Biochemist: A leucine at the very tip of the chain marks this site on the target, ubiquitin-conjugating enzyme E2 2. How does a 69-residue minibinder meet it?

The target sequence is MTTSVASKRLFQEYKHLTQDPPDGITAGPVEEDDLFVWEALIEGPEGTPYEGGIFPAELKFPKDYPLMPPTMKFLTDIWHPNVYPNGVVCISILHPPGDDPNHYEHASERWSPIQSVEKILISVMSMLAEPNDESPANVDAARMWRERRAEFEKKVKQDVRRSLGL

The starting binder is MKLFERLSESGGKLTWTELHRYIMEVAEEYGLSEKELEDLLREALREAFKYRRGLTTAEEIDRIIESYV

Computed backbone of the complex, before any changes:
């Protein structure tokens, strides 16, 4: 029996995403009987080096969702300043609420219970189009993006092919 | 052999690994260009994701693959 606040909220979000998905985004539970582990496909935004790629990701939800955000991890390589080398996504909407003096200096929203999986995924699409190199999760990717943009794009194109199993 | 026939033999489960292997076989057999293969893989991946959730059918995936042949 799955009558928790979290499971009811996640089921509602799944129904919404199925009925009215954002362009380039598909997401839902990996197994129908476990709403706390989702998979997502993030299509690379048109006009970016990620264009043509379809990047699978996993979202894991805490039992006290939506008070706390999920974690998100890309499952194939994706070279990006805001993605750790192990695939974990590092953007403000995925940061737990709390006292963080540095957060007040950012324009980006942190997690709050009014956020949603849809907003997380849209923020990830925005991240792909506009990297934030001020506090990178991957310092080497951020440096390459700033200083060797053509080399960065070549490496991303390799990831695009790899996302298709090529 | 069509995808729905393979699914019958495997107990009806579709994995990306199995779908990808099938597509690579089709691409080799019919001489698909690199662009055609990439487009097919992209469409198939989207549809396979929907299939896992009951939002499409193996027949629709077969139709997509056949459109490149």
């Amino acid at each position: 029996m799955t009558t928790s606040v979290a499971s009811k909220r996640l089921f509602q979000e799944y129904k919404h995403l199925t009925q009215d998905p954002p362009d380039g985004i598909t997401a839902g539970p990996v197994e129908e009987d476990d709403l706390f582990v989702w998979e997502a496909l993030i299509e690379g935004p048109e006009g970016t080096p990620y264009e043509g790629g379809i990047f699978p990701a996993e979202l894991k939800f805490p039992k006290d969702y939506p008070l706390m955000p999920p974690t998100m991890k890309f499952l194939t390589d994706i070279w990006h300043p805001n993605v750790y080398p192990n695939g974990v996504v590092c953007i403000s909407i995925l940061h737990p609420p709390g006292d963080d003096p540095n957060h007040y200096e950012h324009a980006s929203e942190r997690w709050s219970p009014i956020q949603s999986v849809e907003k997380i995924l849209i923020s990830v699409m925005s991240m792909l189009a506009e990297p934030n190199d001020e506090s990178p999760a991957n310092v080497d990717a951020a440096r390459m993006w700033r200083e060797r943009r053509a080399e960065f794009e070549k490496k991303v194109k390799q990831d695009v092919r790899r996302s298709l199993g090529l | 052999m069509k995808l729905f026939e393979r699914l019958s033999e495997s107990g009806g489960k579709l994995t990306w690994t199995e779908l990808h292997r099938y597509i690579m076989e089709v691409a080799e057999e019919y001489g698909l260009s690199e662009k055609e293969l990439e487009d097919l893989l992209r469409e198939a991946l989207r549809e396979a994701f929907k299939y896992r959730r009951g939002l499409t059918t193996a027949e629709e995936i077969d139709r997509i693959i056949e459109s490149y042949v």

Structural biologist: The binder's third helix runs from the target's tail, L164 to L166, across strands carrying I54, E39 and T26, while its second helix also meets the tail. All structures and outcomes here are computed, not measured.

Biochemist: What does the first trial, F49V, do?

Structural biologist: The binder's F49, in helix 3, lies against the target's T26, A27, E39, A40 and L41. Valine is predicted to weaken binding greatly. It reaches only the target's L41, and the binder's R53 loses its backbone hydrogen bonds to G28 and P29. The ring probably both covers the strands and steadies its neighbor.

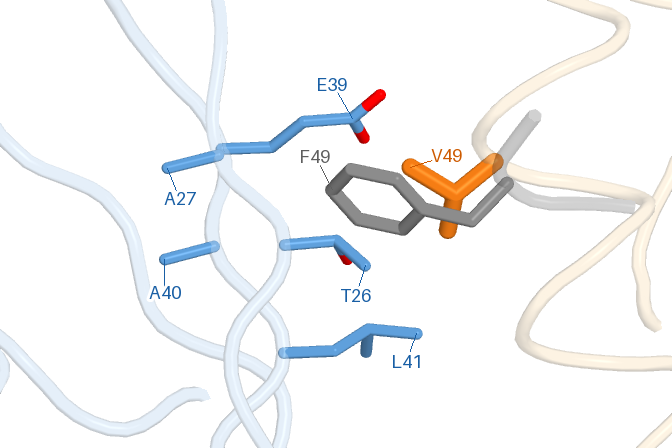
F49V beside the target's T26, A27, E39, A40 and L41, with the old side chain gray, the new one orange and target residues blue. Here and below, any dashes link polar atoms that lie close in one sampled model; the text follows the consensus of the predictions, so the two can differ.

Biochemist: And leucine on that same patch, F49L?

Structural biologist: It scores far below the start. Leucine touches the target's T26 and L41, but the same R53 hydrogen bonds vanish. Being hydrophobic seems insufficient without a broad, flat face.

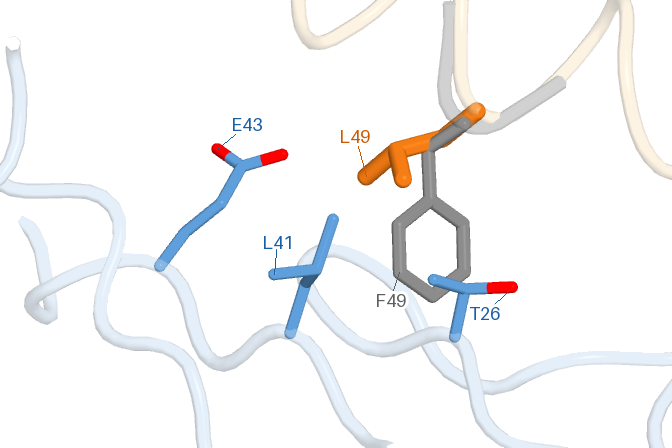
F49L near the target's T26, L41 and E43, with the old binder laid onto the new pose.

Biochemist: What about E38K+L41V?

Structural biologist: Both binder residues sit in helix 3 against the target's L164 and L166, and E38 forms a salt bridge with its R161. The pair is strongly disfavored by the calculation. Both new side chains touch only L164. Losing the bridge or uncovering L166 could each be responsible.

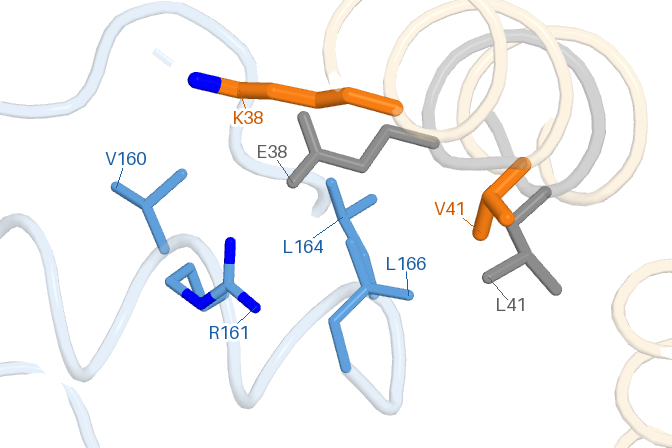
E38K+L41V with the target's V160, R161, L164 and L166.

Biochemist: How does R53N fare?

Structural biologist: The binder's R53, in helix 3, touches the target's Y14, hydrogen-bonds to the G28 and P29 backbone and pairs with E39. The substitution is predicted to be harmful. Asparagine only grazes Y14, G28 and P29, apparently too short for the hydrogen bonds, and it has no charge to offer E39.

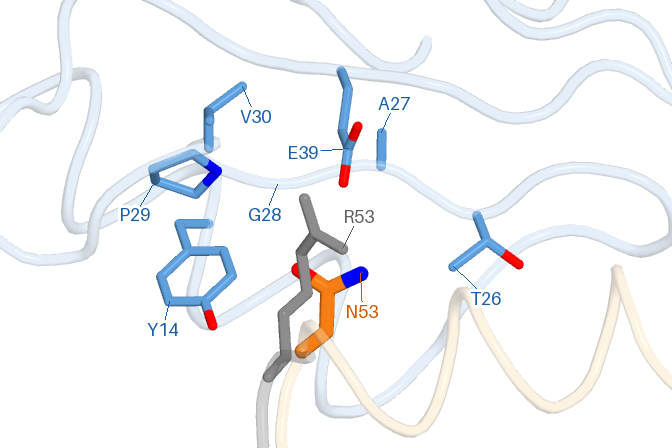
R53N with the target's Y14, G28, P29 and E39.

Biochemist: What happens with E34K+R46Q?

Structural biologist: These helix 3 residues make salt bridges, E34 with the target's R161 and R46 with its E43. The variant scores below the start. Q46 still hydrogen-bonds to E43 and touches I54, whereas K34 puts positive charge beside R161. Repulsion is a plausible cause, though the substitutions aren't separated.

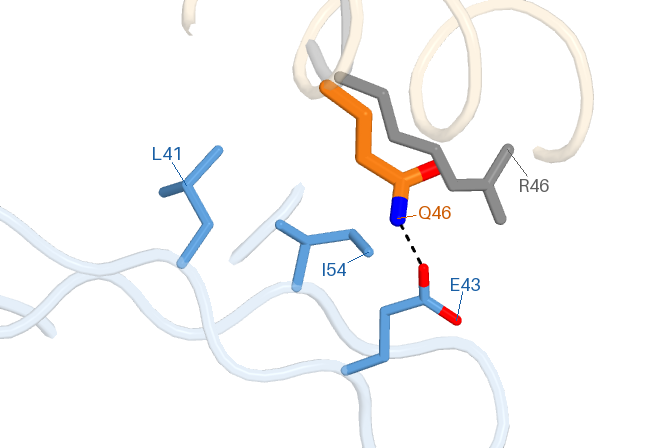
R46Q with the target's L41, E43 and I54.

Biochemist: And L41F+R53K?

Structural biologist: The binder's L41 covers the tail leucines, and R53 holds the target's G28, P29 and E39. Together the substitutions are predicted to weaken binding sharply. K53 keeps the salt bridge and the P29 hydrogen bond but loses the one to G28. F41 touches both leucines, yet the binder's M24 leaves L166. Crowding by the ring or lysine's more limited hydrogen bonding might explain it.

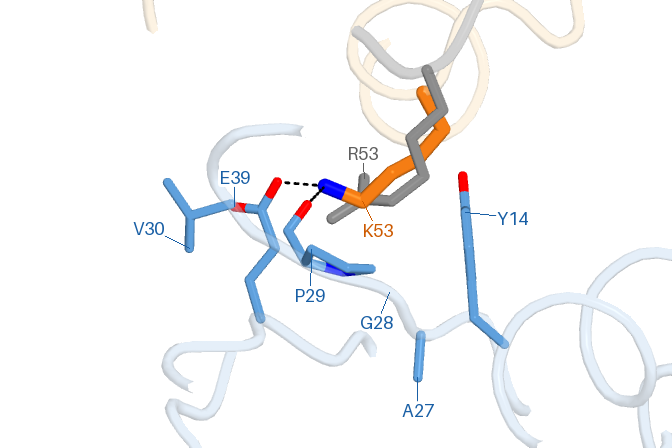
R53K with the target's Y14, G28, P29 and E39.

Biochemist: What comes of E38D+F49Y?

Structural biologist: The binder's E38 meets R161 and the tail leucines, while F49 spans the strands. This variant is far inferior by the score. D38 keeps the salt bridge but leaves both leucines, and Y49 loses the target's A27 and A40. A shorter acid and an added hydroxyl may each spoil the fit.

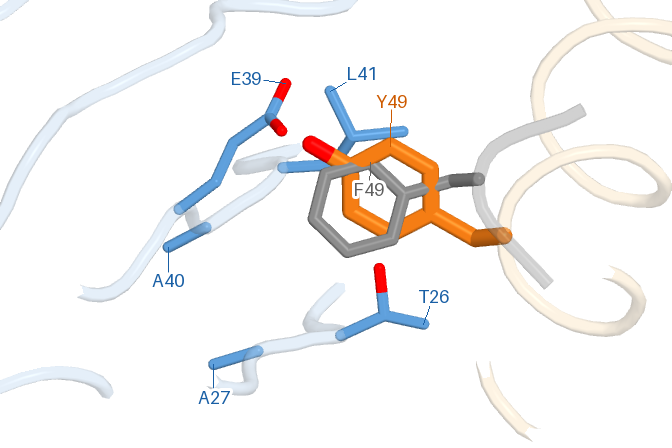
F49Y with the target's T26, A27, E39, A40 and L41.

Biochemist: What does L3I do?

Structural biologist: The binder's L3, in helix 1, has no lasting contact with the target. Isoleucine is predicted to be helpful, and this design becomes the running best. I3 makes no lasting contact either, and the binder's L55 even slips off the target's T18, so the contacts don't explain the gain.

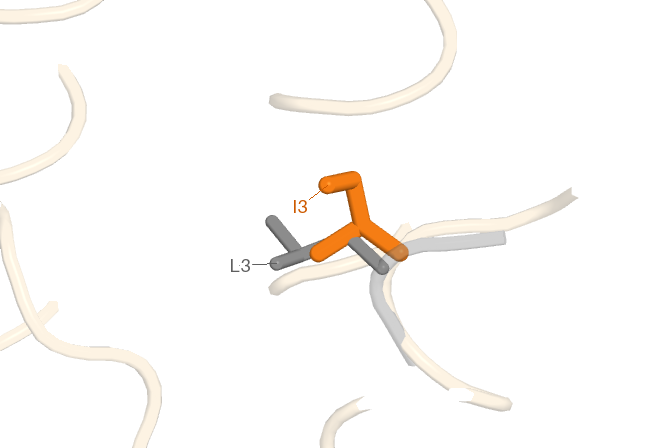
L3I, with no target residue close enough to be drawn.

Biochemist: With I3 carried forward, what about M24K?

Structural biologist: The binder's M24, in helix 2, rests on the target's L166. Lysine scores below the running best. It hydrogen-bonds to the G165 backbone instead, while the binder's H20 loses its bonds to L164 and G165. The terminal leucine seems to prefer a nonpolar neighbor here.

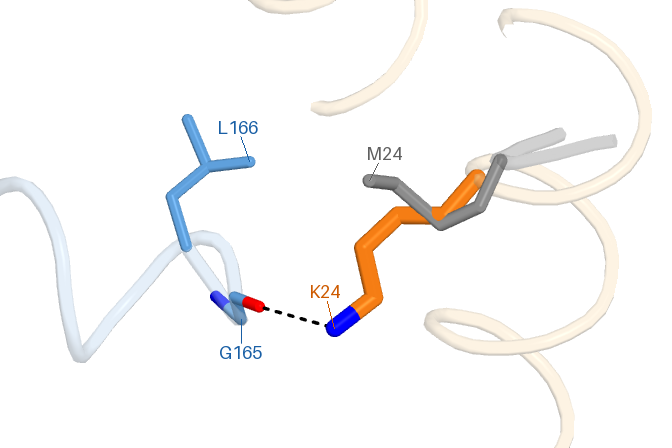
M24K with the target's G165 and L166.

Biochemist: And L41N in the binder?

Structural biologist: That leucine nestles against the target's L164 and L166. Asparagine is predicted to be very harmful. It touches L164 and hydrogen-bonds to its backbone, but loses L166, and the binder's H20 gives up its own bond to L164. A polar group is probably poor compensation for hydrophobic cover.

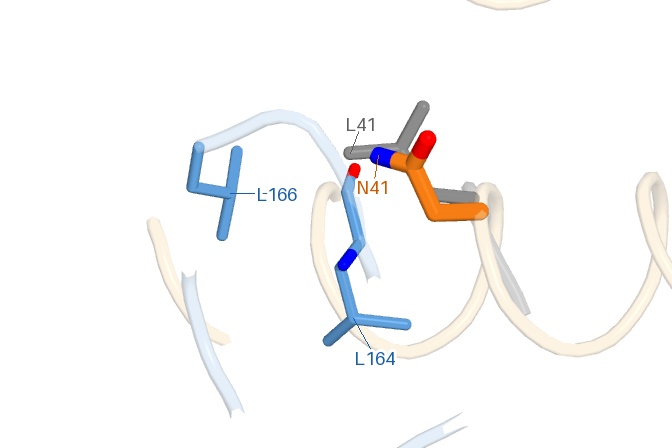
The binder's L41N with the target's L164 and L166.

Biochemist: How does L41M compare, between those same leucines?

Structural biologist: It is inferior to the running best by the score, though less so than asparagine. Methionine keeps the target's L164 but misses L166. Nonpolar character likely counts for something, with leucine's branched shape fitting better.

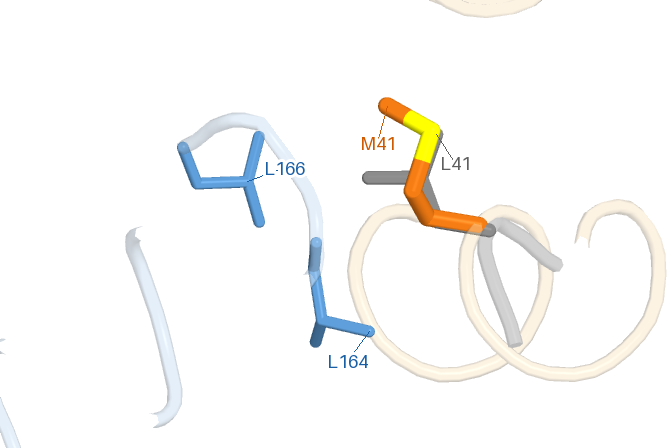
The binder's L41M with the target's L164 and L166.

Biochemist: What about R42Q+F49Y?

Structural biologist: The binder's R42, in helix 3, hydrogen-bonds to the target's G52 backbone and leans on I54 and L164, while F49 covers the strands. The calculation heavily disfavors the pair. Q42 retains those contacts, and Y49 loses A40 but hydrogen-bonds to the E39 backbone, so the contacts explain little. Both trials with tyrosine fare badly, although neither isolates it.

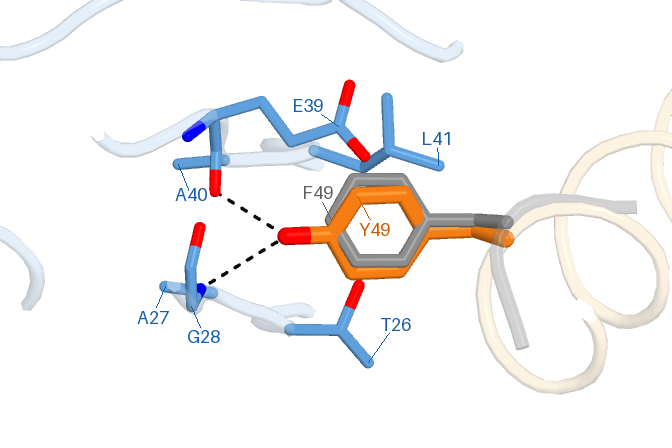
F49Y with the target's T26, A27, G28, E39, A40 and L41.

Biochemist: What does H20K do?

Structural biologist: The binder's H20, in helix 2, hydrogen-bonds to the backbone of the target's L164 and G165. Lysine is predicted to weaken binding. It bonds to the S163 backbone instead and touches L164. The compact histidine may be better placed to hold the end of the tail.

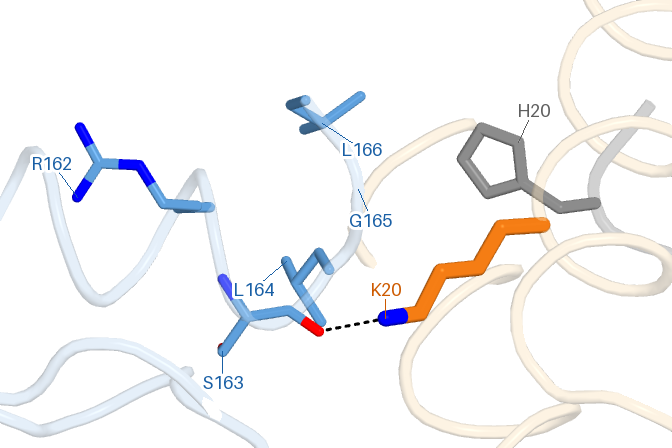
H20K with the target's S163, L164, G165 and L166.

Biochemist: And L45I+I61L?

Structural biologist: The binder's L45, in helix 3, touches the target's I54, while I61, in helix 4, has no regular target contact. The pair scores above the running best and takes its place. I45 meets the target's L41, I54 and L164, and L61 stays off the interface. Isoleucine's branch near the backbone may fill the hydrophobic patch between strands and tail, but neither substitution is tried alone.

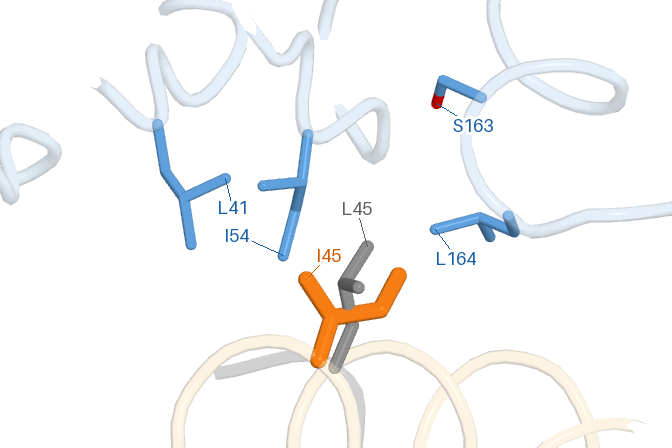
L45I with the target's L41, I54, S163 and L164.

Biochemist: Keeping both of those, what does H20F do?

Structural biologist: In this design the binder's H20 touches only the target's G165, hydrogen-bonding to its backbone. Phenylalanine scores far below the running best. It cannot make that bond and lies against the target's L41, I54 and L164 instead, which suggests a shifted pose.

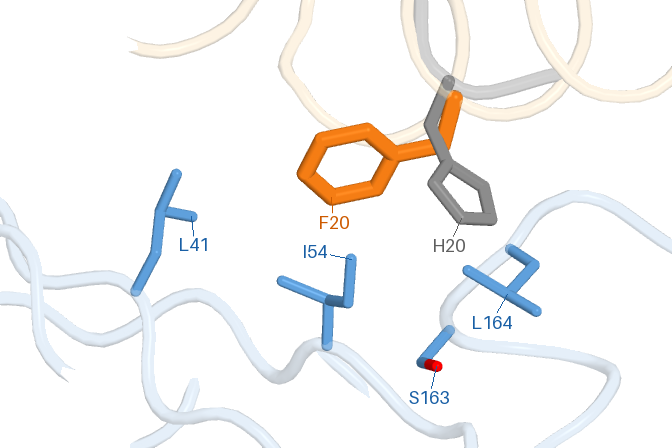
H20F near the target's L41, I54, S163 and L164, with the old binder laid onto the new pose.

Biochemist: What about R46V?

Structural biologist: The binder's R46 pairs with the target's E43 and touches I54. Valine is predicted to be harmless, scoring about level, so the running best keeps arginine. V46 merely brushes the target's T26, L41, E43 and I54. That salt bridge therefore looks dispensable, which points toward E34K as the likelier cost in E34K+R46Q.

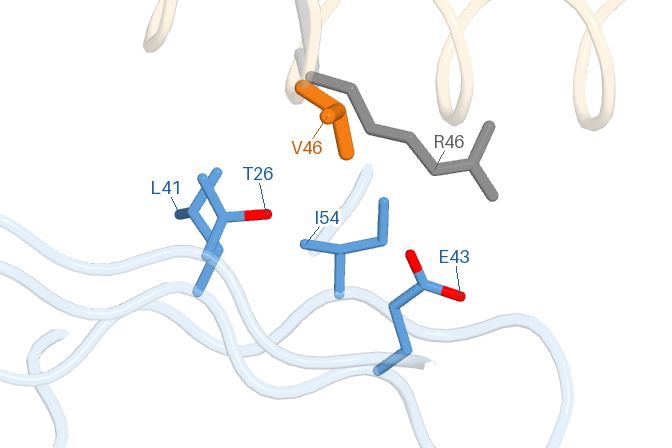
R46V with the target's T26, L41, E43 and I54.

Biochemist: How does H20F+L55Q fare?

Structural biologist: The binder's H20 holds the G165 backbone, and L55, in a loop, skims the target's Y14 and T18. The combination is predicted to be very harmful. Q55 gains a hydrogen bond to Y14, while F20 rests on L164 and G165 without one. Since H20F alone does similarly, it probably accounts for the loss.

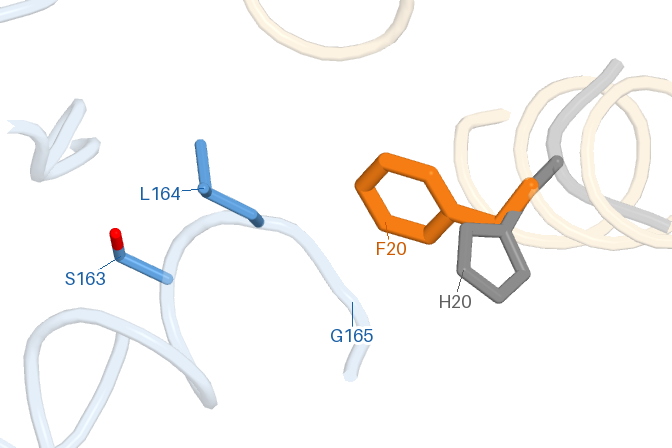
H20F with the target's S163, L164 and G165.

Biochemist: And W16Y+H20F?

Structural biologist: The binder's W16, in helix 2, lightly touches the target's L164, near H20's bond to G165. The calculation disfavors this pair, though less than H20F alone. Y16 makes no lasting contact, and F20 lies on G165 and L166. The smaller residue at 16 may leave room for the phenyl ring, but the hydrogen bond is still missing.

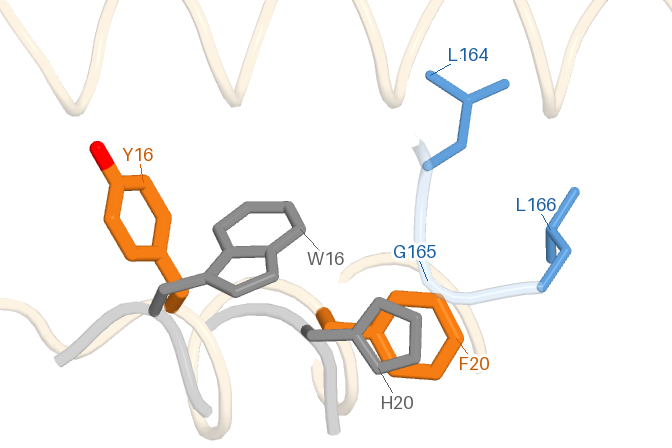
W16Y+H20F with the target's L164, G165 and L166.

Biochemist: Which design is best overall?

Structural biologist: The one carrying L3I+L45I+I61L, which scores above the start and has a confidently predicted interface.

Its sequence is MKIFERLSESGGKLTWTELHRYIMEVAEEYGLSEKELEDLLREAIREAFKYRRGLTTAEELDRIIESYV

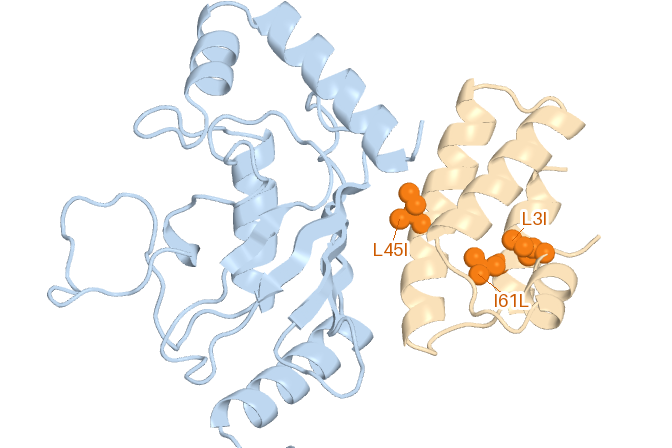
The final complex, with the target pale blue, the binder pale orange and side chains that differ from the start as orange spheres.

Biochemist: So what does this target want from a binder?

Structural biologist: On the strands, the predictions favor phenylalanine at binder position 49 and a long, positive arginine at 53 that reaches the target's E39 and the G28 and P29 backbone. At the tail, they favor leucine at 41 and methionine at 24 for hydrophobic cover, with histidine at 20 hydrogen-bonding to G165.

Glutamates at binder positions 34 and 38 facing the target's R161, arginine at 42 by G52, and isoleucine at 45 by I54 also belong to the favored design, although that evidence comes from paired substitutions. Position 46 tolerates valine, and the favored I3 and L61 lie away from the interface.

The predictions argue against smaller aliphatic residues at 49, a short neutral one at 53, polar replacements at 24 or 41, lysine or phenylalanine at 20, and probably tyrosine at 49 or positive charge beside R161. A new hydrogen bond does not appear to repay the loss of a well-fitted side chain.